Mutating an antibody Fv against a Tissierellia DUF2922 domain-containing protein

The site on this target, a DUF2922 domain-containing protein from Tissierellia, posed two chemical problems side by side. Its strands mixed arginines and lysines with acidic residues, so a binder had to place its charges precisely. A neighbouring loop offered phenylalanines and backbone groups, which called for both nonpolar surface and hydrogen-bond partners. All structures and binding effects described here were computed, and would need confirming by experiment.

Target sequence: MENAKLQMIFKNEEDRRVTFSVDDPKDDLTGEEVRNTMDTIVDTNVFFSAGGNIILPTGARIIRTTIEEMEI

Starting Fv: VH: QVQLVQSGAEVKKPGASVKVSCKGSGYTISVDVLHWVRQAPGQRLEWIGEIDLENGKPYYNQKFKGRVTLTVDISASTAYMELSSLRSEDTAVYYCARLVPELEYLGPFGVWGQGTLVTVSS VL: DVVMTQSPLSLPVTPGEPASISCRSSQSLTNSNGQNGLNWYLQKPGQSPQLLIYGASNRYSGVPDRFSGSGSGTDFTLKISRVEAEDVGVYYCMQVAGSSFTFGQGTKVEIK

In silico complex, binder last:
């Protein structure tokens, strides 16, 4: 069974890492769509961040986990 | 299933240092932040700091700044908390903890290590 | 640092009765969008803390619906509608709005 998770990574005003994870992103998600979402998160500042506002997108990744069942 | 497994109990004299390890098992290497928390006997939980597991950058509670060092060995999936110049007041159970995925911005600790008792006595 | 104050510090309860725990902060934990940086944990005897409520009012996965959280600003409440034997332990609120996370003193819930 395969699971996918999008991680969007930011820095806040104290230069601390803030990660926002989304389960099961759509299969055809593009880097442009992700960047636009991250820019919106910074521009609207709608999410909580300890020690200050989120100010800088620094990266994004998709993490995929696969489970292969073995017959015994 | 994600687990955090910590090193065993330690007994130290005042003025010494202690290094507690926290090994992740069953979790995928991720861009995440690991937190450290302690609890002295009969006292409230107390946050020590956090470390970015990707780049090793720590952020410390000012109360511990200068005495605590947080590090990570990514190849071993192990993070470390070192506390120096120990005093009897540092006697506590030390925990590592990980944020709940998808809720990181709200800061909830979903996975905790089993705790490491550090006893500082003369 | 944000100071967190819980009351009561000791709460003996009869099984089946409700329980209510208050947590107050020295500054608002609510951001401009109404999100609350306040989480609740239970530490059962001999165990690590476990998450109950996040964002003041949201039950974490697997937490029974007899637990509920409410509040905003500087005043927060955890309620247990019917206390069961497995609910004994120390309850902590934790704020994540400041640069350093801080916990309340804890509320020890025990069966009388």
């Amino acid at each position: 069974m395969e699971n996918a998770k999008l991680q969007m990574i930011f820095k806040n005003e104290e230069d601390r890492r803030v990660t926002f994870s989304v389960d099961d992103p759509k299969d055809d998600l593009t880097g442009e769509e992700v960047r636009n979402t991250m820019d919106t998160i910074v521009d609207t500042n709608v999410f909580f961040s300890a020690g200050g506002n989120i100010i800088l997108p620094t990266g994004a990744r998709i993490i995929r986990t696969t489970i292969e069942e073995m017959e015994i | 299933q994600v687990q955090l497994v910590q090193s065993g109990a330690e007994v130290k004299k005042p003025g010494a240092s202690v290094k507690v390890s926290c090994k992740g098992s069953g979790y995928t290497i991720s861009v995440d932040v690991l937190h450290w928390v302690r609890q002295a006997p009969g006292q409230r939980l107390e946050w020590i700091g956090e470390i970015d597991l990707e780049n090793g950058k720590p952020y410390y509670n000012q109360k511990f700044k200068g005495r605590v060092t947080l590090t990570v060995d990514i190849s071993a999936s192990t993070a470390y908390m070192e506390l120096s110049s120990l005093r009897s007041e540092d006697t506590a159970v030390y925990y590592c903890a990980r944020l709940v995925p998808e809720l990181e911005y709200l800061g909830p600790f979903g996975v905790w290590g089993q705790g490491t008792l550090v006893t500082v006595s003369s | 640092d944000v100071v967190m104050t819980q009351s009561p510090l000791s709460l003996p309860v009869t099984p089946g009765e409700p329980a209510s725990i208050s947590c107050r902060s020295s500054q608002s934990l609510t951001n401009s969008n109404g999100q609350n940086g306040l989480n609740w944990y239970l530490q059962k005897p001999g165990q690590s803390p476990q998450l109950l409520i996040y964002g003041a009012s949201n039950r974490y996965s697997g937490v029974p619906d007899r637990f509920s959280g409410s509040g905003s600003g500087t005043d927060f409440t955890l309620k247990i509608s019917r206390v069961e034997a497995e609910d004994v332990g120390v309850y902590y609120c934790m704020q994540v709005a400041g640069s350093s996370f801080t916990f309340g003193q804890g509320t020890k819930v025990e069966i009388k």

HC and LC mark the binder's heavy and light chains, numbered sequentially and not by an antibody scheme. In the starting model, CDR-H2 faced the charged patch, with HC E50 paired to target R16, HC D52 to R17, and HC E54 to R17 and R61. CDR-H3, CDR-L1 and CDR-L3 gathered around the target loop carrying F48. Each variant was built on and compared with the parent sequence, meaning the best design up to that point.

Variant 1. HC I29V shortened a CDR-H1 residue that only grazed target I63. When it was introduced into the parent sequence, predicted binding held steady, and the mutation was not kept. The valine made no persistent contact with the target, so the deleted carbon had probably contributed little.

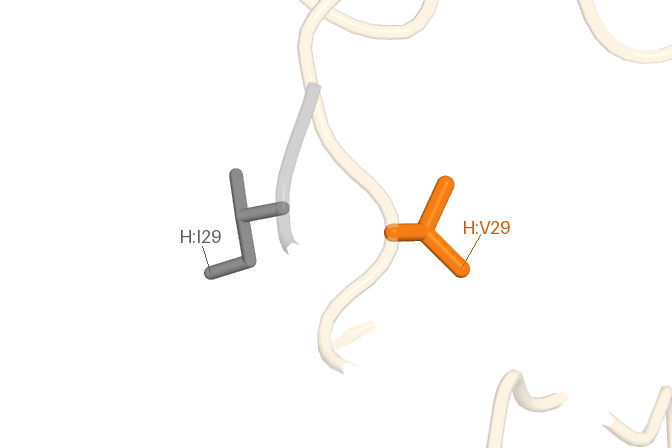
HC I29V, with the old side chain in gray and the new in orange; target residues, blue in the close-ups, were too distant to draw here. Throughout, dashed lines are the polar contacts of just the one model drawn; only those that persist from model to model count as bonds in the text.

Variant 2. HC V33L enlarged a CDR-H1 residue lying against target R17, and LC Q35N shortened a CDR-L1 residue that brushed target V46, F47 and F48. With this pair on the binder, computed binding was flat, and the parent sequence stayed. The leucine still lay against R17, and the asparagine rested on F48. Both mutations preserved the chemical class of the side chain, which may explain the tolerance.

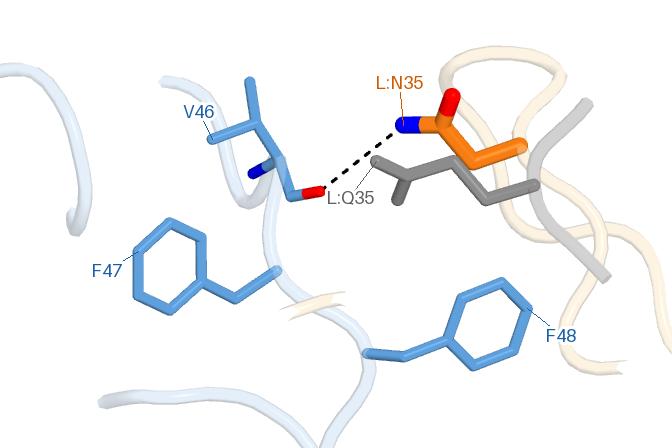
LC Q35N beside target V46, F47 and F48.

Variant 3. HC G107N added a side chain to a CDR-H3 glycine that had no lasting contact with the target. The mutation was expected to raise affinity, and the variant became the parent sequence. The asparagine itself only skimmed target A50. Elsewhere, LC Q35 settled against target F47 and LC A97 formed a backbone-to-backbone hydrogen bond with target G51, while HC E104 lost its hydrogen bond to the backbone of target S21. The benefit therefore looked indirect: replacing a flexible glycine may have restrained CDR-H3 and helped seat the light chain on the target loop.

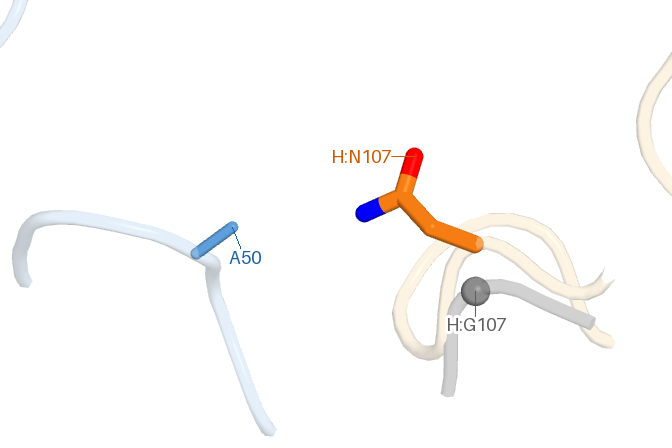
HC G107N near target A50.

Variant 4. HC N55D and HC Y59H both altered CDR-H2. N55 had been in marginal contact with target K11, while Y59 had lain across target E14 and R16 and hydrogen-bonded to E14. When the pair entered the parent sequence, predicted binding improved, and both were carried forward. D55 formed a salt bridge with K11, and H59 stayed against E14 and R16 but now hydrogen-bonded to R16. HC D52 also gained a salt bridge with K11, and HC E102 shifted its packing from target D23 to an ion pair with target K5. HC E104 lost its hydrogen bond to target S21, and HC Y105 left target F47. Better pairing of carboxylates with the target's lysines was a plausible cause, though neither mutation could be credited alone.

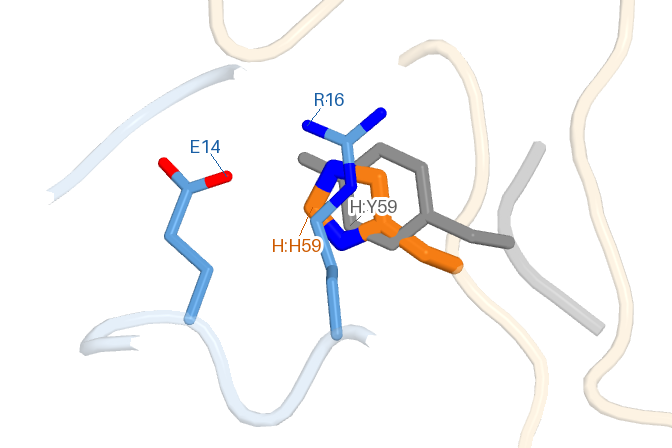
HC Y59H with target E14 and R16.

Variant 5. HC K57N removed the lysine that was salt-bridged to target D15, and HC H59D replaced the ring spanning target E14 and R16. With these on the binder, computed binding was far below that of the parent sequence, and both were discarded. The variant could not be placed reliably on the target, so its contacts were unknown. Removing a positive charge and adding a negative one beside E14 and D15 may have turned attraction into repulsion.

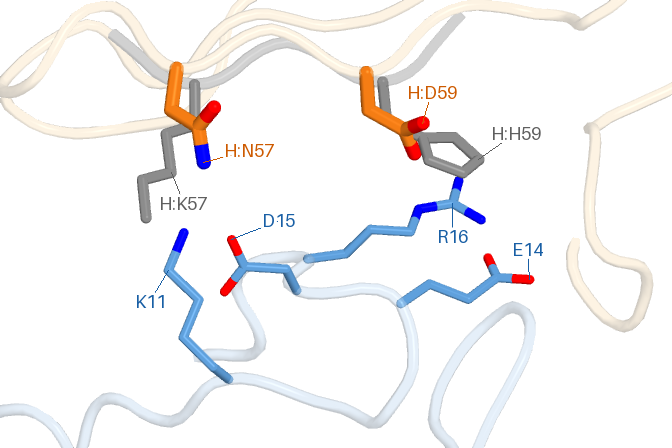
HC H59D and HC K57N, overlaid on the parent's pose, with target K11, E14, D15 and R16.

Variant 6. LC G37V in CDR-L1 and LC G98Q in CDR-L3 replaced two glycines, the first lightly touching target F48 and the second target R16, A50 and G51. Together they were expected to lower affinity, so the parent sequence stood. V37 pressed against F48, while Q98 remained at the fringe of the same neighbours. However, HC Y105, HC L106 and LC Q35 all stopped packing against F48. The valine may have displaced them, or either mutation may have disturbed a backbone shape that needed glycine.

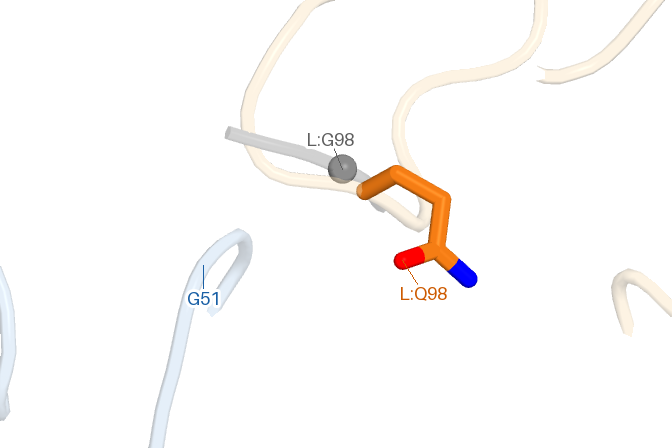
LC G98Q next to target G51.

Variant 7. LC Q35W replaced a glutamine that by now lay against target F48 and hydrogen-bonded to its backbone. When tryptophan was introduced, modelled binding held about level, and the parent sequence was retained. The indole rested on F48 without the hydrogen bond, and HC Y105 lost its own contact with that ring. The larger nonpolar surface may have roughly offset those losses.

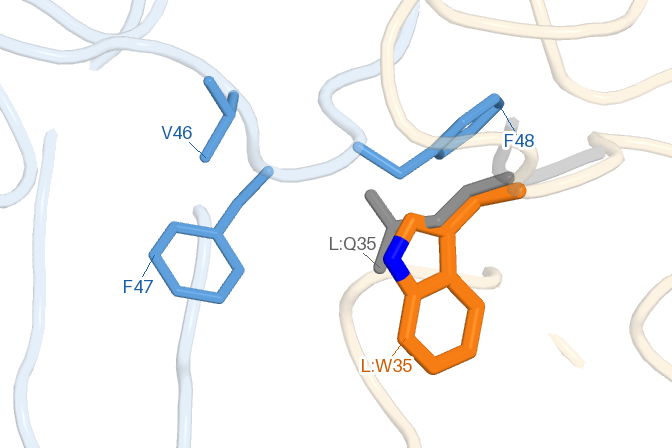
LC Q35W alongside target V46, F47 and F48.

Variant 8. LC L29Y put a phenol ring at a CDR-L1 position that scarcely reached target F48. With it on the binder, predicted binding was sharply down against the parent sequence, and it was dropped. The tyrosine was no more engaged than the leucine. LC V96 gained contact with target A50 and LC G98 a backbone hydrogen bond with target G51, but packing was lost between HC H59 and target E14, HC E102 and target K5, and HC Y105 and F48. Contacts at position 29 did not explain the result. The leucine may have supported CDR-L1 from within, in a space unsuited to tyrosine.

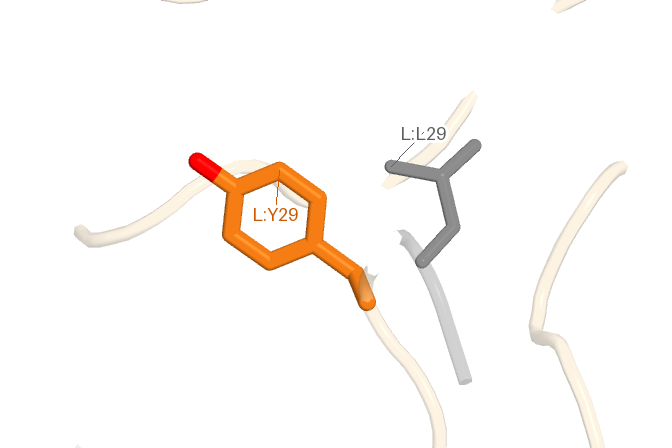
LC L29Y, with the parent overlaid on the variant's pose and no target residue near enough to draw.

Variant 9. HC Y105I exchanged the CDR-H3 aromatic lying against target F20 and F48 for a branched aliphatic residue. This was expected to leave affinity essentially intact, and it was not adopted. The isoleucine kept F20 and met target F47 in place of F48. HC E104 regained its hydrogen bond to target S21, while LC F101 came away from target R16. Nonpolar bulk seemed sufficient here, even without a ring or hydroxyl.

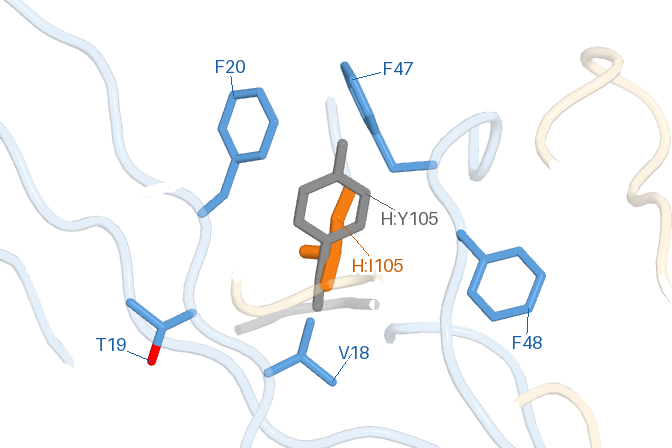
HC Y105I among target V18, T19, F20, F47 and F48.

Variant 10. HC H59Y restored tyrosine where histidine had hydrogen-bonded to target R16, and LC Q35N shortened the amide that reached the backbone of target F48. When both went into the parent sequence, predicted binding declined, and neither was kept. Y59 still lay across target E14 and R16 but hydrogen-bonded to E14, and N35 touched F48 without the backbone bond. LC A97 lost contact with F48, as did LC F101 with R16. Since variants 2 and 7 had tolerated changes at LC 35, the result hinted that histidine was preferable at HC 59, although the reversion was not tested alone.

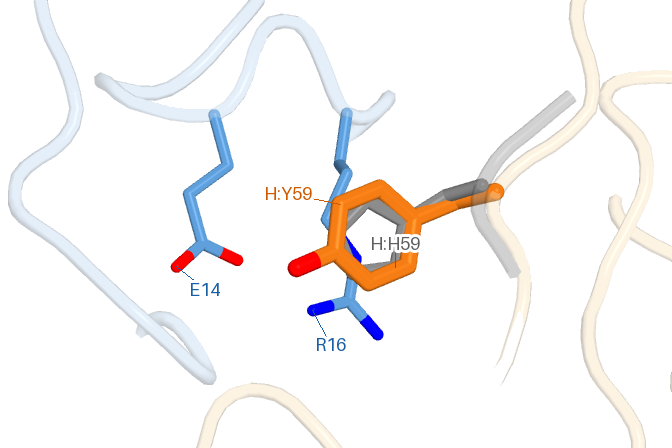
HC H59Y with target E14 and R16.

Variant 11. LC Q35E swapped the glutamine engaging the ring and backbone of target F48 for an acid of similar shape. With glutamate on the binder, computed binding was flat, leaving the parent sequence unchanged. E35 kept both the packing and the hydrogen bond. Its matching length and ability to accept a hydrogen bond probably let it stand in for glutamine.

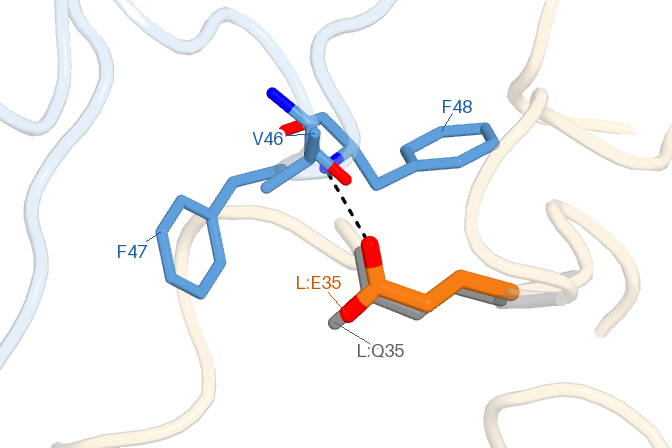
LC Q35E beside target V46, F47 and F48.

Variant 12. LC A97I enlarged a CDR-L3 residue that touched target F48 and shared a backbone hydrogen bond with target G51. The mutation was expected to leave affinity much as it was, and it was not carried forward. Isoleucine preserved both interactions. LC V96 gained contact with F48 as LC N31 lost it, and LC F101 left target R16. The extra bulk appeared merely to redistribute the packing.

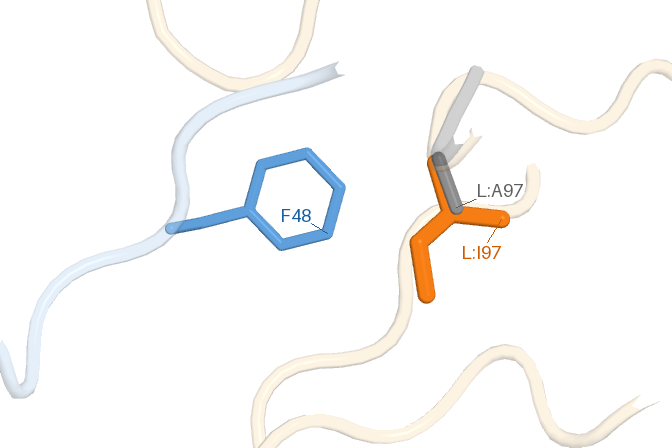
LC A97I against target F48.

Variant 13. HC V33N made the residue against target R17 polar, and HC E54D shortened the acid bridging target R17 and R61. When they were introduced, modelled binding weakened, and the parent sequence remained. N33 still lay on R17 and D54 kept its salt bridges, so the direct contacts did not account for the decline. Elsewhere, HC K57 came close to the like-charged target K11, LC F101 left target R16, and HC E104 hydrogen-bonded to target S21. Asparagine may have covered the arginine's hydrocarbon stem less well than valine or leucine, or the shorter acid may have pulled CDR-H2 out of position.

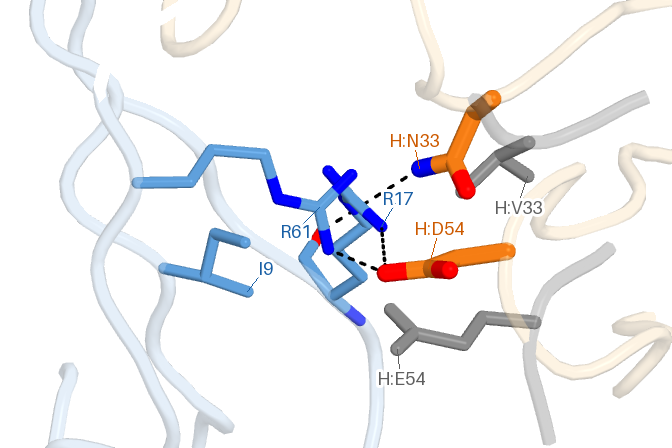
HC E54D and HC V33N with target I9, R17 and R61.

Variant 14. HC V31A trimmed a CDR-H1 residue that now made only glancing contact with target Q7, R17 and R61. With alanine on the binder, predicted binding was level with the parent sequence, which was kept. The alanine brushed the same residues, suggesting that this position bore little of the interface.

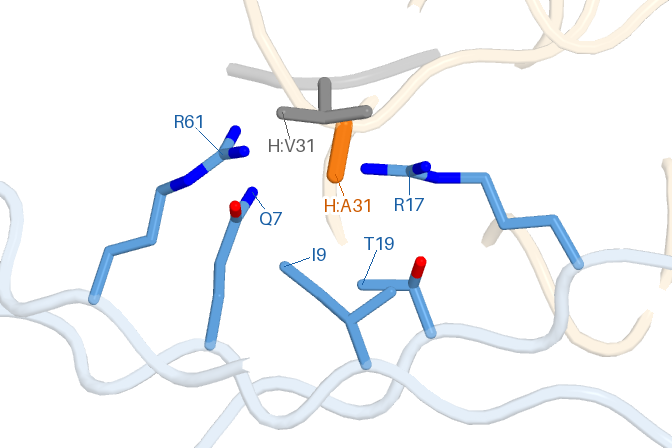
HC V31A near target Q7, I9, R17, T19 and R61.

Variant 15. HC Y105L replaced the ring against target F20 and F48, and LC N31I replaced a CDR-L1 amide that touched F48 and hydrogen-bonded to the backbone of target V46. The pair was expected to lower affinity greatly and was set aside. L105 retained only F20, while I31 touched F48 but could not supply the hydrogen bond. HC L106 and LC Q35 both came off F48, with Q35 also losing its bond to the backbone. New contacts from HC H59 to target E14 and LC S32 to target F47 evidently did not compensate. The tolerance of isoleucine at HC 105 pointed toward LC N31I as the likelier cause, but leucine has a different shape and could not be excluded.

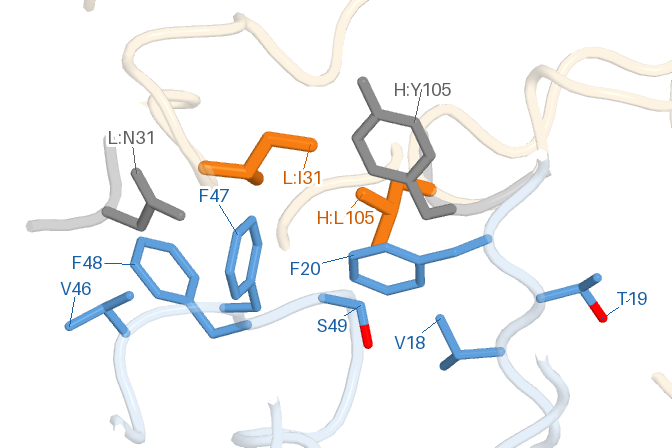
HC Y105L and LC N31I with target V18, T19, F20 and the loop from V46 to S49.

The best design overall was variant 4, carrying HC N55D, Y59H and G107N. Its predicted binding was far better than that of the starting Fv, and its interface was modelled with moderate confidence.

Final Fv: VH: QVQLVQSGAEVKKPGASVKVSCKGSGYTISVDVLHWVRQAPGQRLEWIGEIDLEDGKPHYNQKFKGRVTLTVDISASTAYMELSSLRSEDTAVYYCARLVPELEYLNPFGVWGQGTLVTVSS VL: DVVMTQSPLSLPVTPGEPASISCRSSQSLTNSNGQNGLNWYLQKPGQSPQLLIYGASNRYSGVPDRFSGSGSGTDFTLKISRVEAEDVGVYYCMQVAGSSFTFGQGTKVEIK

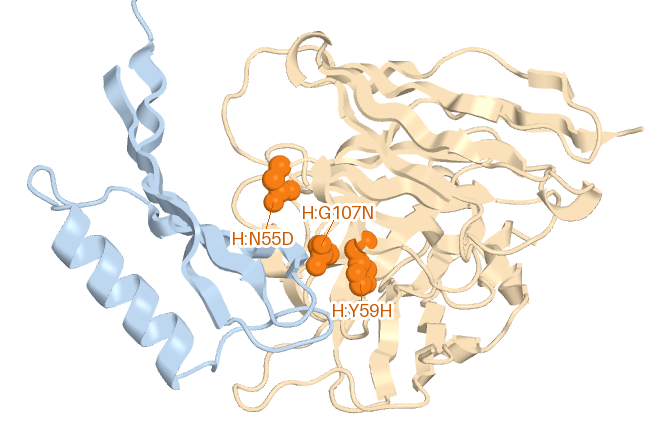
The final complex, with the target in pale blue, the binder in pale orange and the side chains that differ from the start as orange spheres.

On the charged patch, the predictions favored a CDR-H2 matched charge for charge: acids at HC 50, 52, 54 and 55 facing target K11, R16, R17 and R61, lysine at HC 57 for target D15, and probably histidine at HC 59. A nonpolar residue at HC 33 covered R17, and HC E102 paired with target K5.

Around target F20 and F48, they favored nonpolar bulk at HC 105 and 106, asparagine over glycine at HC 107, and hydrogen bonds to the target loop's backbone from LC N31 and the main chain of LC 97. LC 35 accepted glutamine, glutamate or tryptophan, and LC 97 alanine or isoleucine. The clearest change to avoid was tyrosine at LC 29. On the evidence of paired mutations, the predictions also disfavored making HC 57 and 59 more negative, combining a polar HC 33 with a shorter HC 54, filling the glycines at LC 37 and 98, and pairing LC N31I with HC Y105L. These last two changes both broke up the cluster of side chains around F48.